# A nanobody against the loops of a TOBE domain-containing protein

The surface covered by this nanobody belonged to a TOBE domain-containing protein from Alteromonadales. It consisted mostly of loops, with a little helix and strand, and offered a mixture of aliphatic side chains, polar groups and accessible backbone. All structures and outcomes described here were computed, and none was measured at the bench.

Target sequence: FMGNYNVLSAPQAAQLLGLEIQGKLAIRPESIYVRESGREYAPHISKPTPAIIKNHQLLGNVIRYQVQVKGCEIAVDLLNRSSERLLQPGSKLELLFNLNELQQVS

Starting nanobody: EVQLVESGGGLVQPGGSLRLSCVGSGRDFNYYAVGWYRQAPGQEPEFLARIFLGLNPTYADSVKGRFTISRDLAKSTVYLQMDYLKPEDTAVYYCNADDPQRGREAWGQGTQVTVSS

Residues are numbered sequentially along each chain, without an antibody numbering scheme. In the starting model, CDR1 lay against the target's Pro43 and His44. CDR2 covered target residues Leu19 to Gln22, along with Leu25 and Gln104, while CDR3 reached the target's Leu17, Gly18 and Ile45 to Lys47. A script chose the substitutions, making each variant from the best design so far.

## CDR1 and the CDR2 loop

The first variant was p.Tyr31Ala, at a CDR1 tyrosine that rested on the target's Pro43 and His44. It was a far poorer predicted binder than the starting design, and the model could no longer place it reliably. Cutting the ring back to a methyl group probably removed a broad surface well suited to lying against proline and histidine.

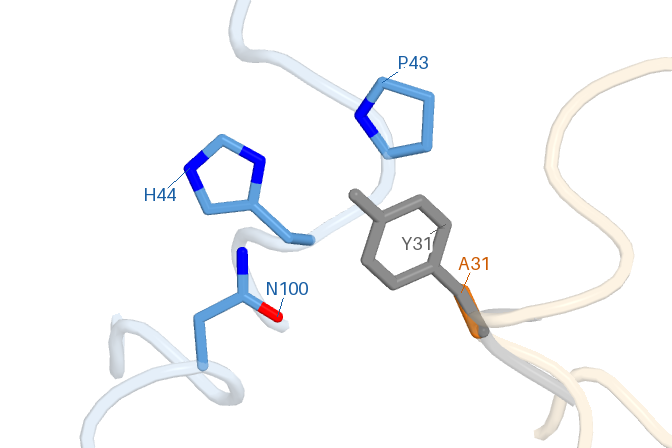
The p.Tyr31Ala variant laid onto the earlier pose, with the old side chain gray, the new one orange, and target residues Pro43, His44 and Asn100 blue. Each close-up shows one of several predicted models, with close polar atoms joined by dashes; the description keeps to bonds found in a majority of the models.

In CDR2, p.Pro57Asp replaced a proline that only grazed the target's Gln22. Predicted affinity was much lower, and no dependable complex emerged. So slight a contact hardly explained the loss, although proline's restricted backbone may have helped position the binder's Asn56 and Thr58, both of which touched the target.

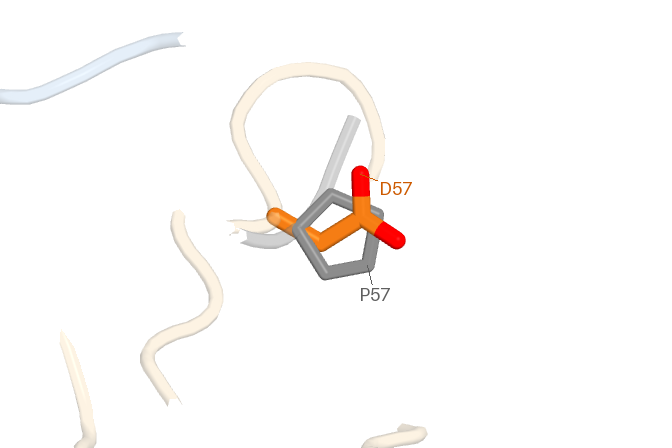
The p.Pro57Asp variant on the earlier pose, with no target residue near enough to draw.

In the same loop, p.Gly54Asn added a side chain where there had been no persistent contact with the target. The modelled interface improved, and this became the best design so far. Asn54 made no lasting contact either, so any explanation, such as a more favorable turn conformation, remained conjecture.

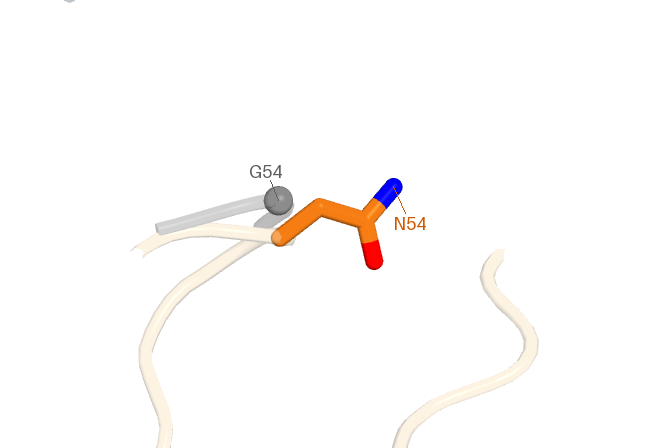
Close-up of p.Gly54Asn, with no target residue within drawing range.

## The CDR3 arginines

With Asn54 carried forward, p.Arg104Leu changed a CDR3 arginine that did not consistently touch the target. The substitution was predicted to diminish binding sharply and left the nanobody's placement uncertain. The contacts offered no reason; exchanging a charge for a hydrophobic group may have disturbed the loop itself.

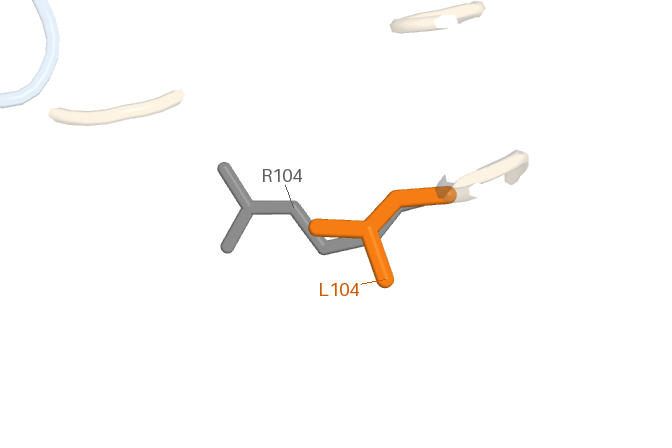
The p.Arg104Leu variant overlaid on the earlier pose, with no target residue close enough to show.

The substitution p.Arg102Gly removed a side chain that hydrogen-bonded to the backbone of the target's Ile45. Predicted affinity was essentially unchanged, and the arginine was retained. Gly102 used its own backbone to bond to the target's Lys47, while the binder's Pro100 and Gln101 gained packing against target Leu19 and Lys47, respectively. These gains plausibly offset the lost bond.

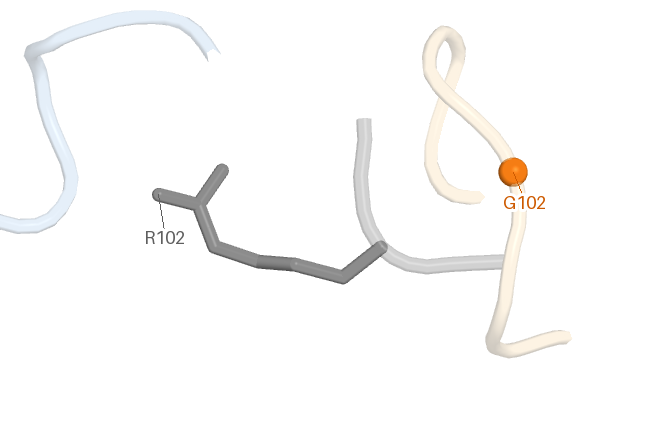
Close-up of p.Arg102Gly, with the old binder laid onto the new pose and no target residue near enough to draw.

## The CDR1 tyrosine and its surroundings

Next came p.Tyr31Met. In the best design so far, this tyrosine lay against the target's Pro43, His44 and Asn100 and also hydrogen-bonded to that asparagine. By the model, the variant was far less likely to bind, and it had no convincing docked position. Methionine kept much of the hydrophobic bulk, which suggested that the site needed something more specific than filling.

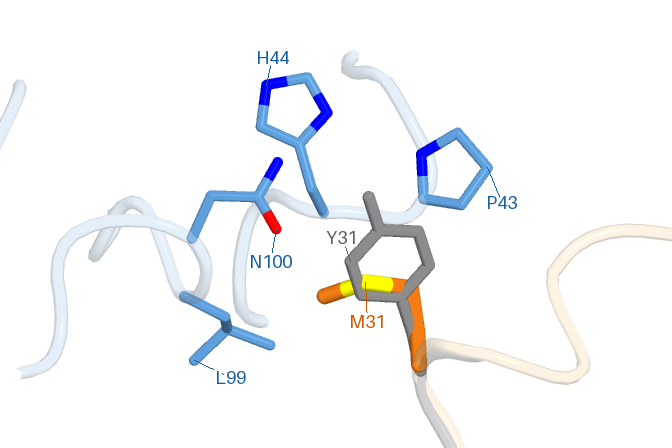
The p.Tyr31Met variant on the earlier pose, beside target Pro43, His44, Leu99 and Asn100.

The pair p.Tyr31Leu/p.Asn56Asp altered the same tyrosine together with a CDR2 asparagine. Asn56 had packed against the target's Gln104, bonded to it through its own backbone, and made another hydrogen bond to the backbone of target Ser106. The modelled interface deteriorated severely, leaving no trustworthy contacts to inspect. Leucine lacks the ring and hydroxyl, and an aspartate side chain cannot donate a hydrogen bond, so either change could have been responsible.

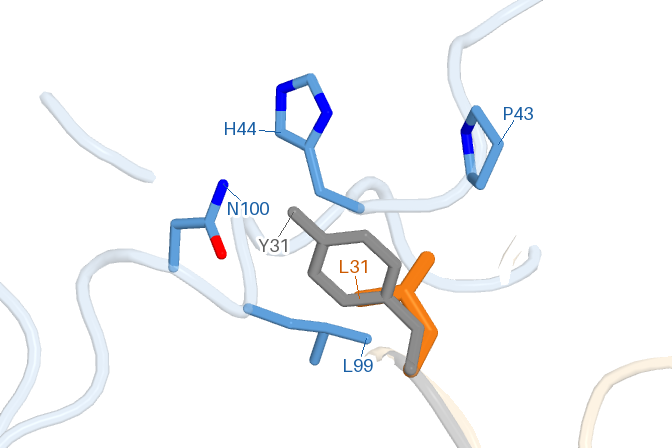
The p.Tyr31Leu substitution laid onto the earlier pose, with target Pro43, His44, Leu99 and Asn100.

With p.Leu53Arg, a CDR2 leucine that merely brushed the target's Leu99 gave way to a longer, charged residue. The result was a better predicted binder and became the best design so far. Arg53 hydrogen-bonded to the target's Asn100, already a partner of the binder's Tyr31. Its reach and donor groups apparently turned a marginal hydrophobic contact into a useful polar one.

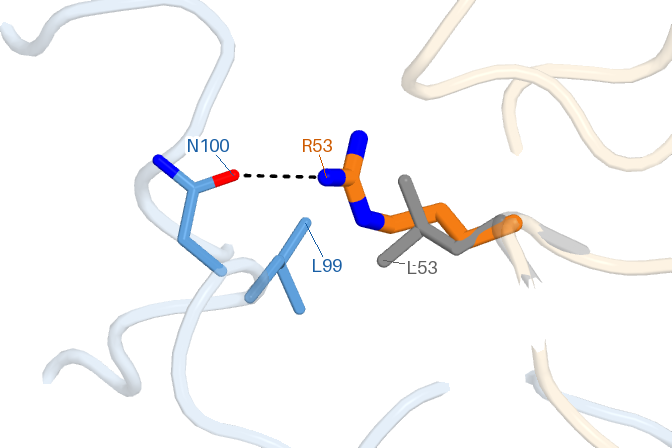
Close-up of p.Leu53Arg with target Leu99 and Asn100.

## Along the target's Gly18 to Leu25 stretch

On the design now carrying Arg53 and Asn54, p.Pro100Ile replaced a CDR3 proline that sat against the target's Gly18. Predicted affinity was lower, and the proline stayed. Ile100 touched the same glycine, so the contacts did not account for the difference. Proline may have held the loop in a better shape.

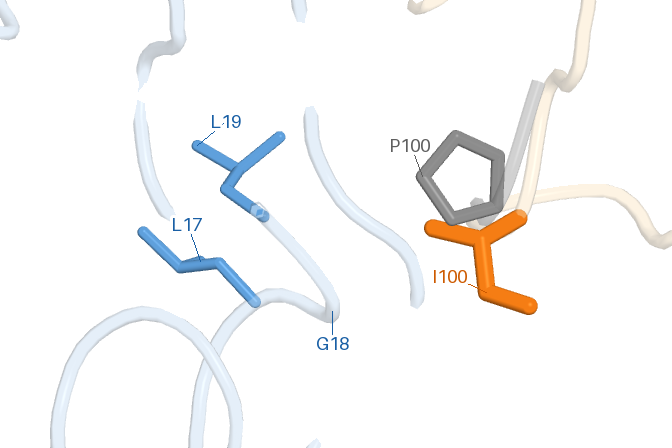
Close-up of p.Pro100Ile with target Leu17, Gly18 and Leu19.

The variant p.Arg53Ser/p.Leu55Thr changed both the arginine bonded to the target's Asn100 and a leucine that leaned on the target's strand residue Leu25. It was a much poorer predicted binder, with no well-defined position on the target. Serine was probably too short to replace the arginine's bond, and threonine offered less hydrophobic surface, but their effects could not be separated.

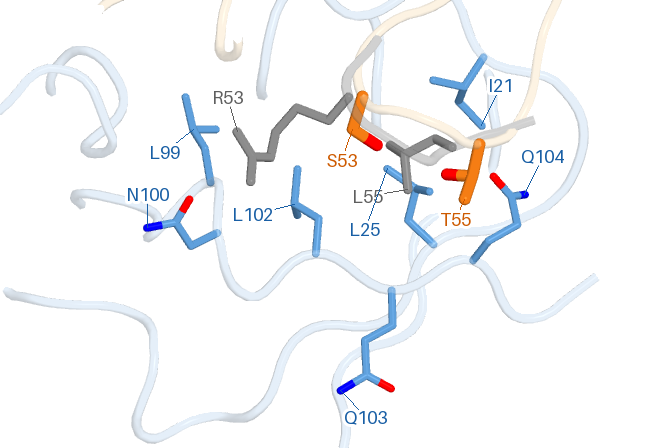
The p.Arg53Ser/p.Leu55Thr variant on the earlier pose, among target residues including Ile21, Leu25, Leu99 and Asn100.

In p.Phe52Trp, the CDR2 ring lying against the target's Leu19 was enlarged. This was predicted to diminish binding greatly. Trp52 kept that contact and also reached target Leu99 and Leu102, but the nanobody shifted and its Leu55 came away from target Leu25. The indole seemed to fit only by displacing the binder, a reminder that more contacts at one residue can come at the expense of the whole interface.

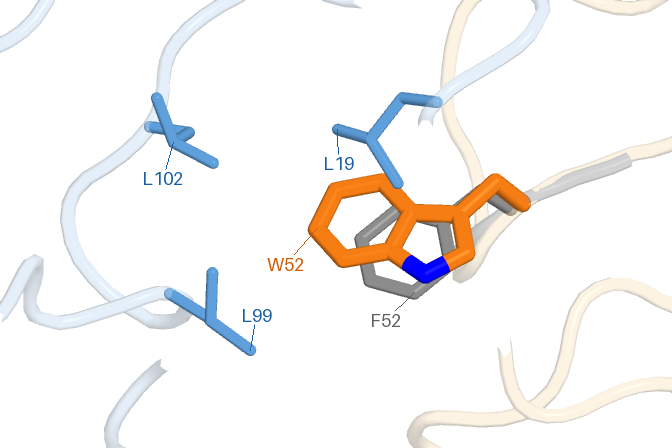
Close-up of p.Phe52Trp with target Leu19, Leu99 and Leu102.

The combination p.Arg50Ala/p.Leu55Ile involved an arginine salt-bridged to the target's Glu20 and, again, the leucine on target Leu25. Predicted affinity fell steeply, and the model settled on no reliable arrangement. Loss of the long, charged side chain was one possible cause. Another was isoleucine's branch next to the backbone, which gives it a different shape from leucine despite similar size.

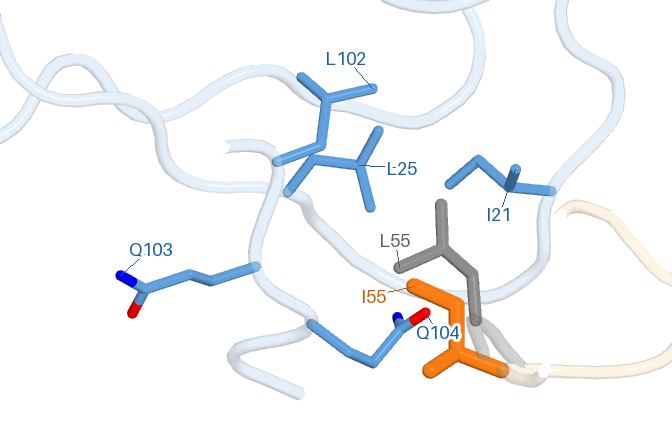
The p.Leu55Ile substitution on the earlier pose, with target Ile21, Leu25, Leu102, Gln103 and Gln104.

## The margins of CDR1 and CDR3

Neither residue changed in p.Asn30Glu/p.Asp99Asn, one in CDR1 and one in CDR3, had a stable contact with the target. Together the substitutions were predicted to boost binding, and both were carried forward in the new best design so far. Glu30 and Asn99 likewise made no regular contact. Elsewhere, the binder's Thr58 gained packing against target Gln22, while its Arg50 lost the salt bridge to target Glu20. Moving a negative charge between loops may have acted indirectly, but the contacts did not explain the gain, and neither substitution could be credited alone.

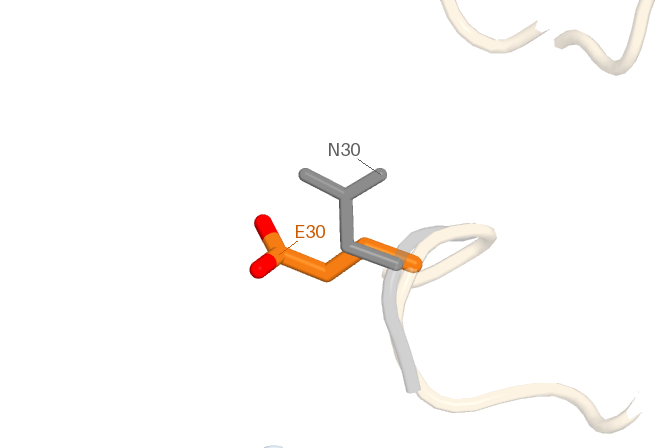
Close-up of p.Asn30Glu, with no target residue close enough to appear.

## The loops facing target Lys47, Leu99 and their neighbors

The substitution p.Gln101Glu put a charge on a CDR3 residue that hydrogen-bonded to the backbones of target Leu17 and Lys47 and rested against target Ser46. By the model, binding became far less likely, and no credible complex was found. Glutamate has nearly the same shape as glutamine but lacks its amide donor. It probably could not bridge the two backbone segments, and its charge would have been poorly suited to nearby carbonyl oxygens.

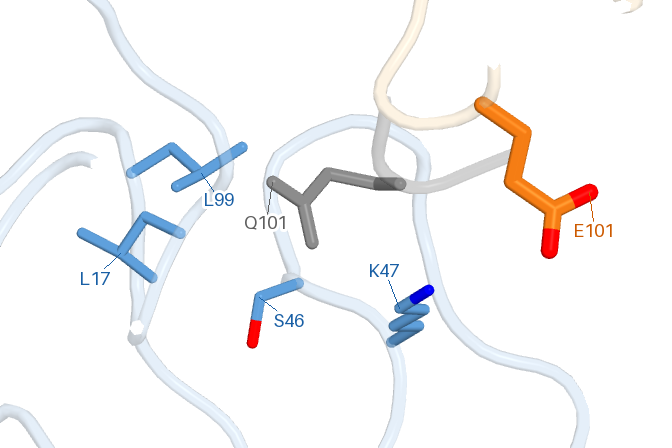
The p.Gln101Glu variant on the earlier pose, with target Leu17, Ser46, Lys47 and Leu99.

In p.Arg53His/p.Leu55His, histidines replaced the arginine bonded to target Asn100 and the leucine that now touched both Ile21 and Leu25 of the target. The modelled interface deteriorated badly, to the point that its geometry was uncertain. Histidine has less reach than arginine and is flatter and more polar than leucine, so it may have been a mismatch at either site.

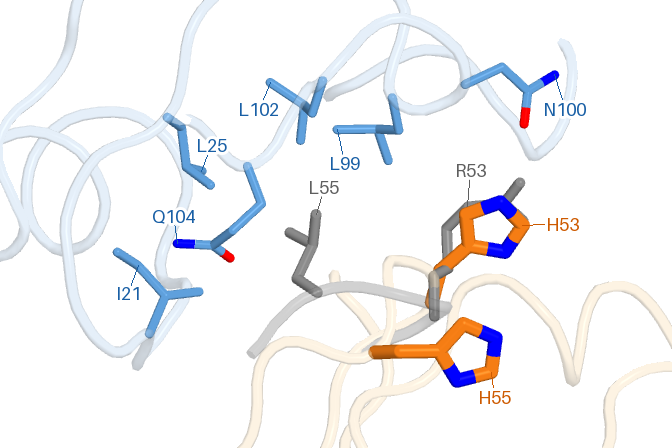
The p.Arg53His/p.Leu55His variant on the earlier pose, with target residues including Ile21, Leu25, Leu99 and Asn100.

The variant p.Phe52Leu exchanged the ring on the target's Leu19 for an aliphatic side chain. It was a far poorer predicted binder and could not be docked with any assurance. Taken with the tryptophan result, this suggested that hydrophobicity was insufficient here and that phenylalanine's particular size and shape mattered.

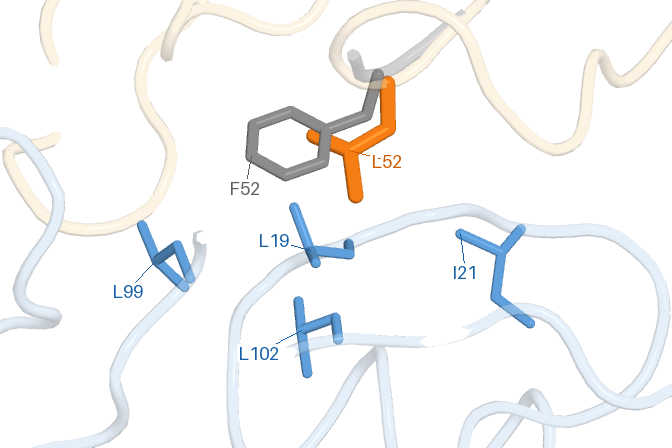
The p.Phe52Leu variant on the earlier pose, with target Leu19, Ile21, Leu99 and Leu102.

With p.Tyr31Phe, the ring stayed and the hydroxyl was removed. At this stage the tyrosine contacted the target's Pro43, His44, Leu99 and Asn100 and still hydrogen-bonded to Asn100. Predicted affinity was much lower, with no secure placement for the nanobody. Alanine, methionine and leucine had also lacked the hydroxyl, so the simplest inference was that the site favored a hydrogen-bonding group held at the end of a rigid ring.

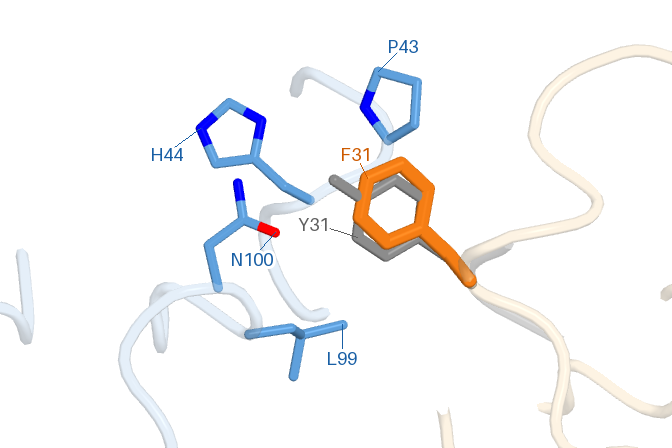
The p.Tyr31Phe variant on the earlier pose, with target Pro43, His44, Leu99 and Asn100.

The pair p.Asp28Asn/p.Leu55Phe neutralized a CDR1 aspartate lying against target Pro43 and enlarged the leucine on target Ile21 and Leu25. It was predicted to diminish binding substantially, and the resulting pose was too uncertain to interpret. Phenylalanine may have crowded the aliphatic patch, although the lost charge could also have mattered.

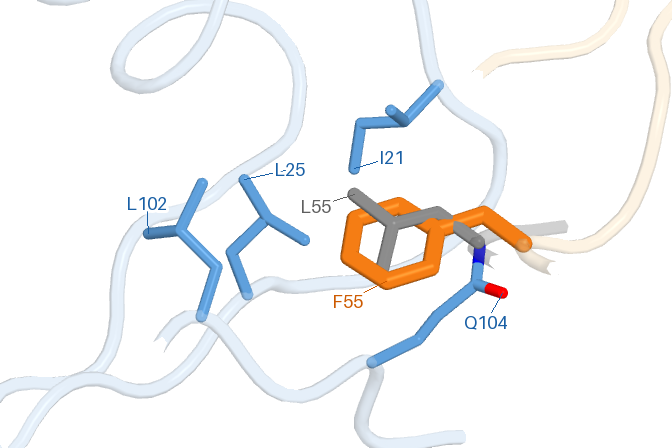
Close-up of p.Leu55Phe with target Ile21, Leu25, Leu102 and Gln104.

In p.Arg102Met, methionine replaced an arginine that by then hydrogen-bonded to the backbones of both Ala42 and Ile45 of the target. The variant was much less likely to bind, by the model. Met102 only skimmed target Lys47. The binder's Gln101 gained packing and a backbone hydrogen bond with that lysine, but its Tyr31 lost contact with target Leu99. Because glycine had been tolerated in an earlier design, losing the arginine's bonds was probably not the whole explanation. Glycine may have let the loop compensate through its backbone, whereas methionine kept the bulk without the donors.

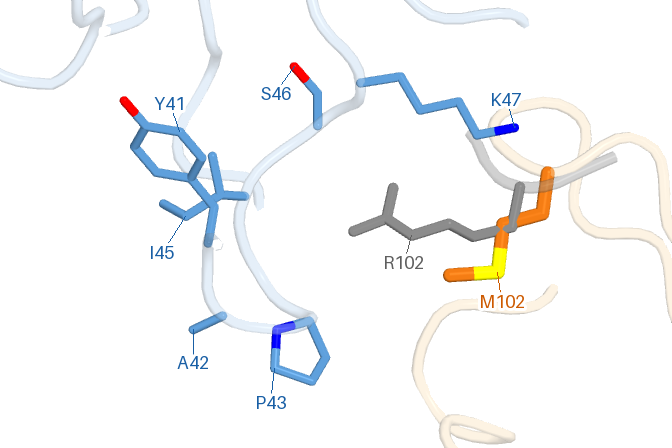
Close-up of p.Arg102Met with target Tyr41, Ala42, Pro43, Ile45, Ser46 and Lys47.

## The interface as a whole

The best design overall was p.Asn30Glu/p.Leu53Arg/p.Gly54Asn/p.Asp99Asn. It was a far better predicted binder than the starting nanobody, and its interface was modelled with confidence. Of its new residues, only Arg53 consistently touched the target.

Final sequence: EVQLVESGGGLVQPGGSLRLSCVGSGRDFEYYAVGWYRQAPGQEPEFLARIFRNLNPTYADSVKGRFTISRDLAKSTVYLQMDYLKPEDTAVYYCNADNPQRGREAWGQGTQVTVSS

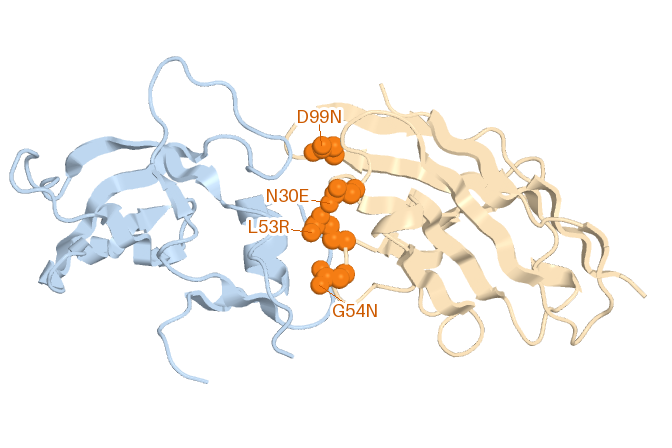
The final complex, with the target pale blue, the binder pale orange, and side chains that differ from the start as orange spheres.

The predictions favored a binder that combined closely fitted hydrophobic groups with well-placed hydrogen bond donors. The clearest preferences, each tested by single substitution, were tyrosine at binder position 31 against target Pro43, His44 and Asn100, phenylalanine at 52 on target Leu19, and glutamine at 101 between the target's Leu17 and Lys47 backbones. Arginine was favored at 53, where it reached target Asn100. At binder position 102, arginine or glycine served, whereas methionine did not.

The model also favored keeping the binder's Leu55 against target Ile21 and Leu25, and retaining binder Asp28, Arg50 and Asn56, although these were changed only in pairs. Arg50 ended up simply packing against target Glu20, so its salt bridge appeared dispensable.

The changes to avoid, by these predictions, were removing the hydroxyl at binder position 31, resizing the ring at 52, and putting an acid at 101. Positions with little or no direct contact also deserved care: the predictions favored leaving the binder's Pro57, Pro100 and Arg104 in place, while adopting Asn54 and the Glu30 and Asn99 pair.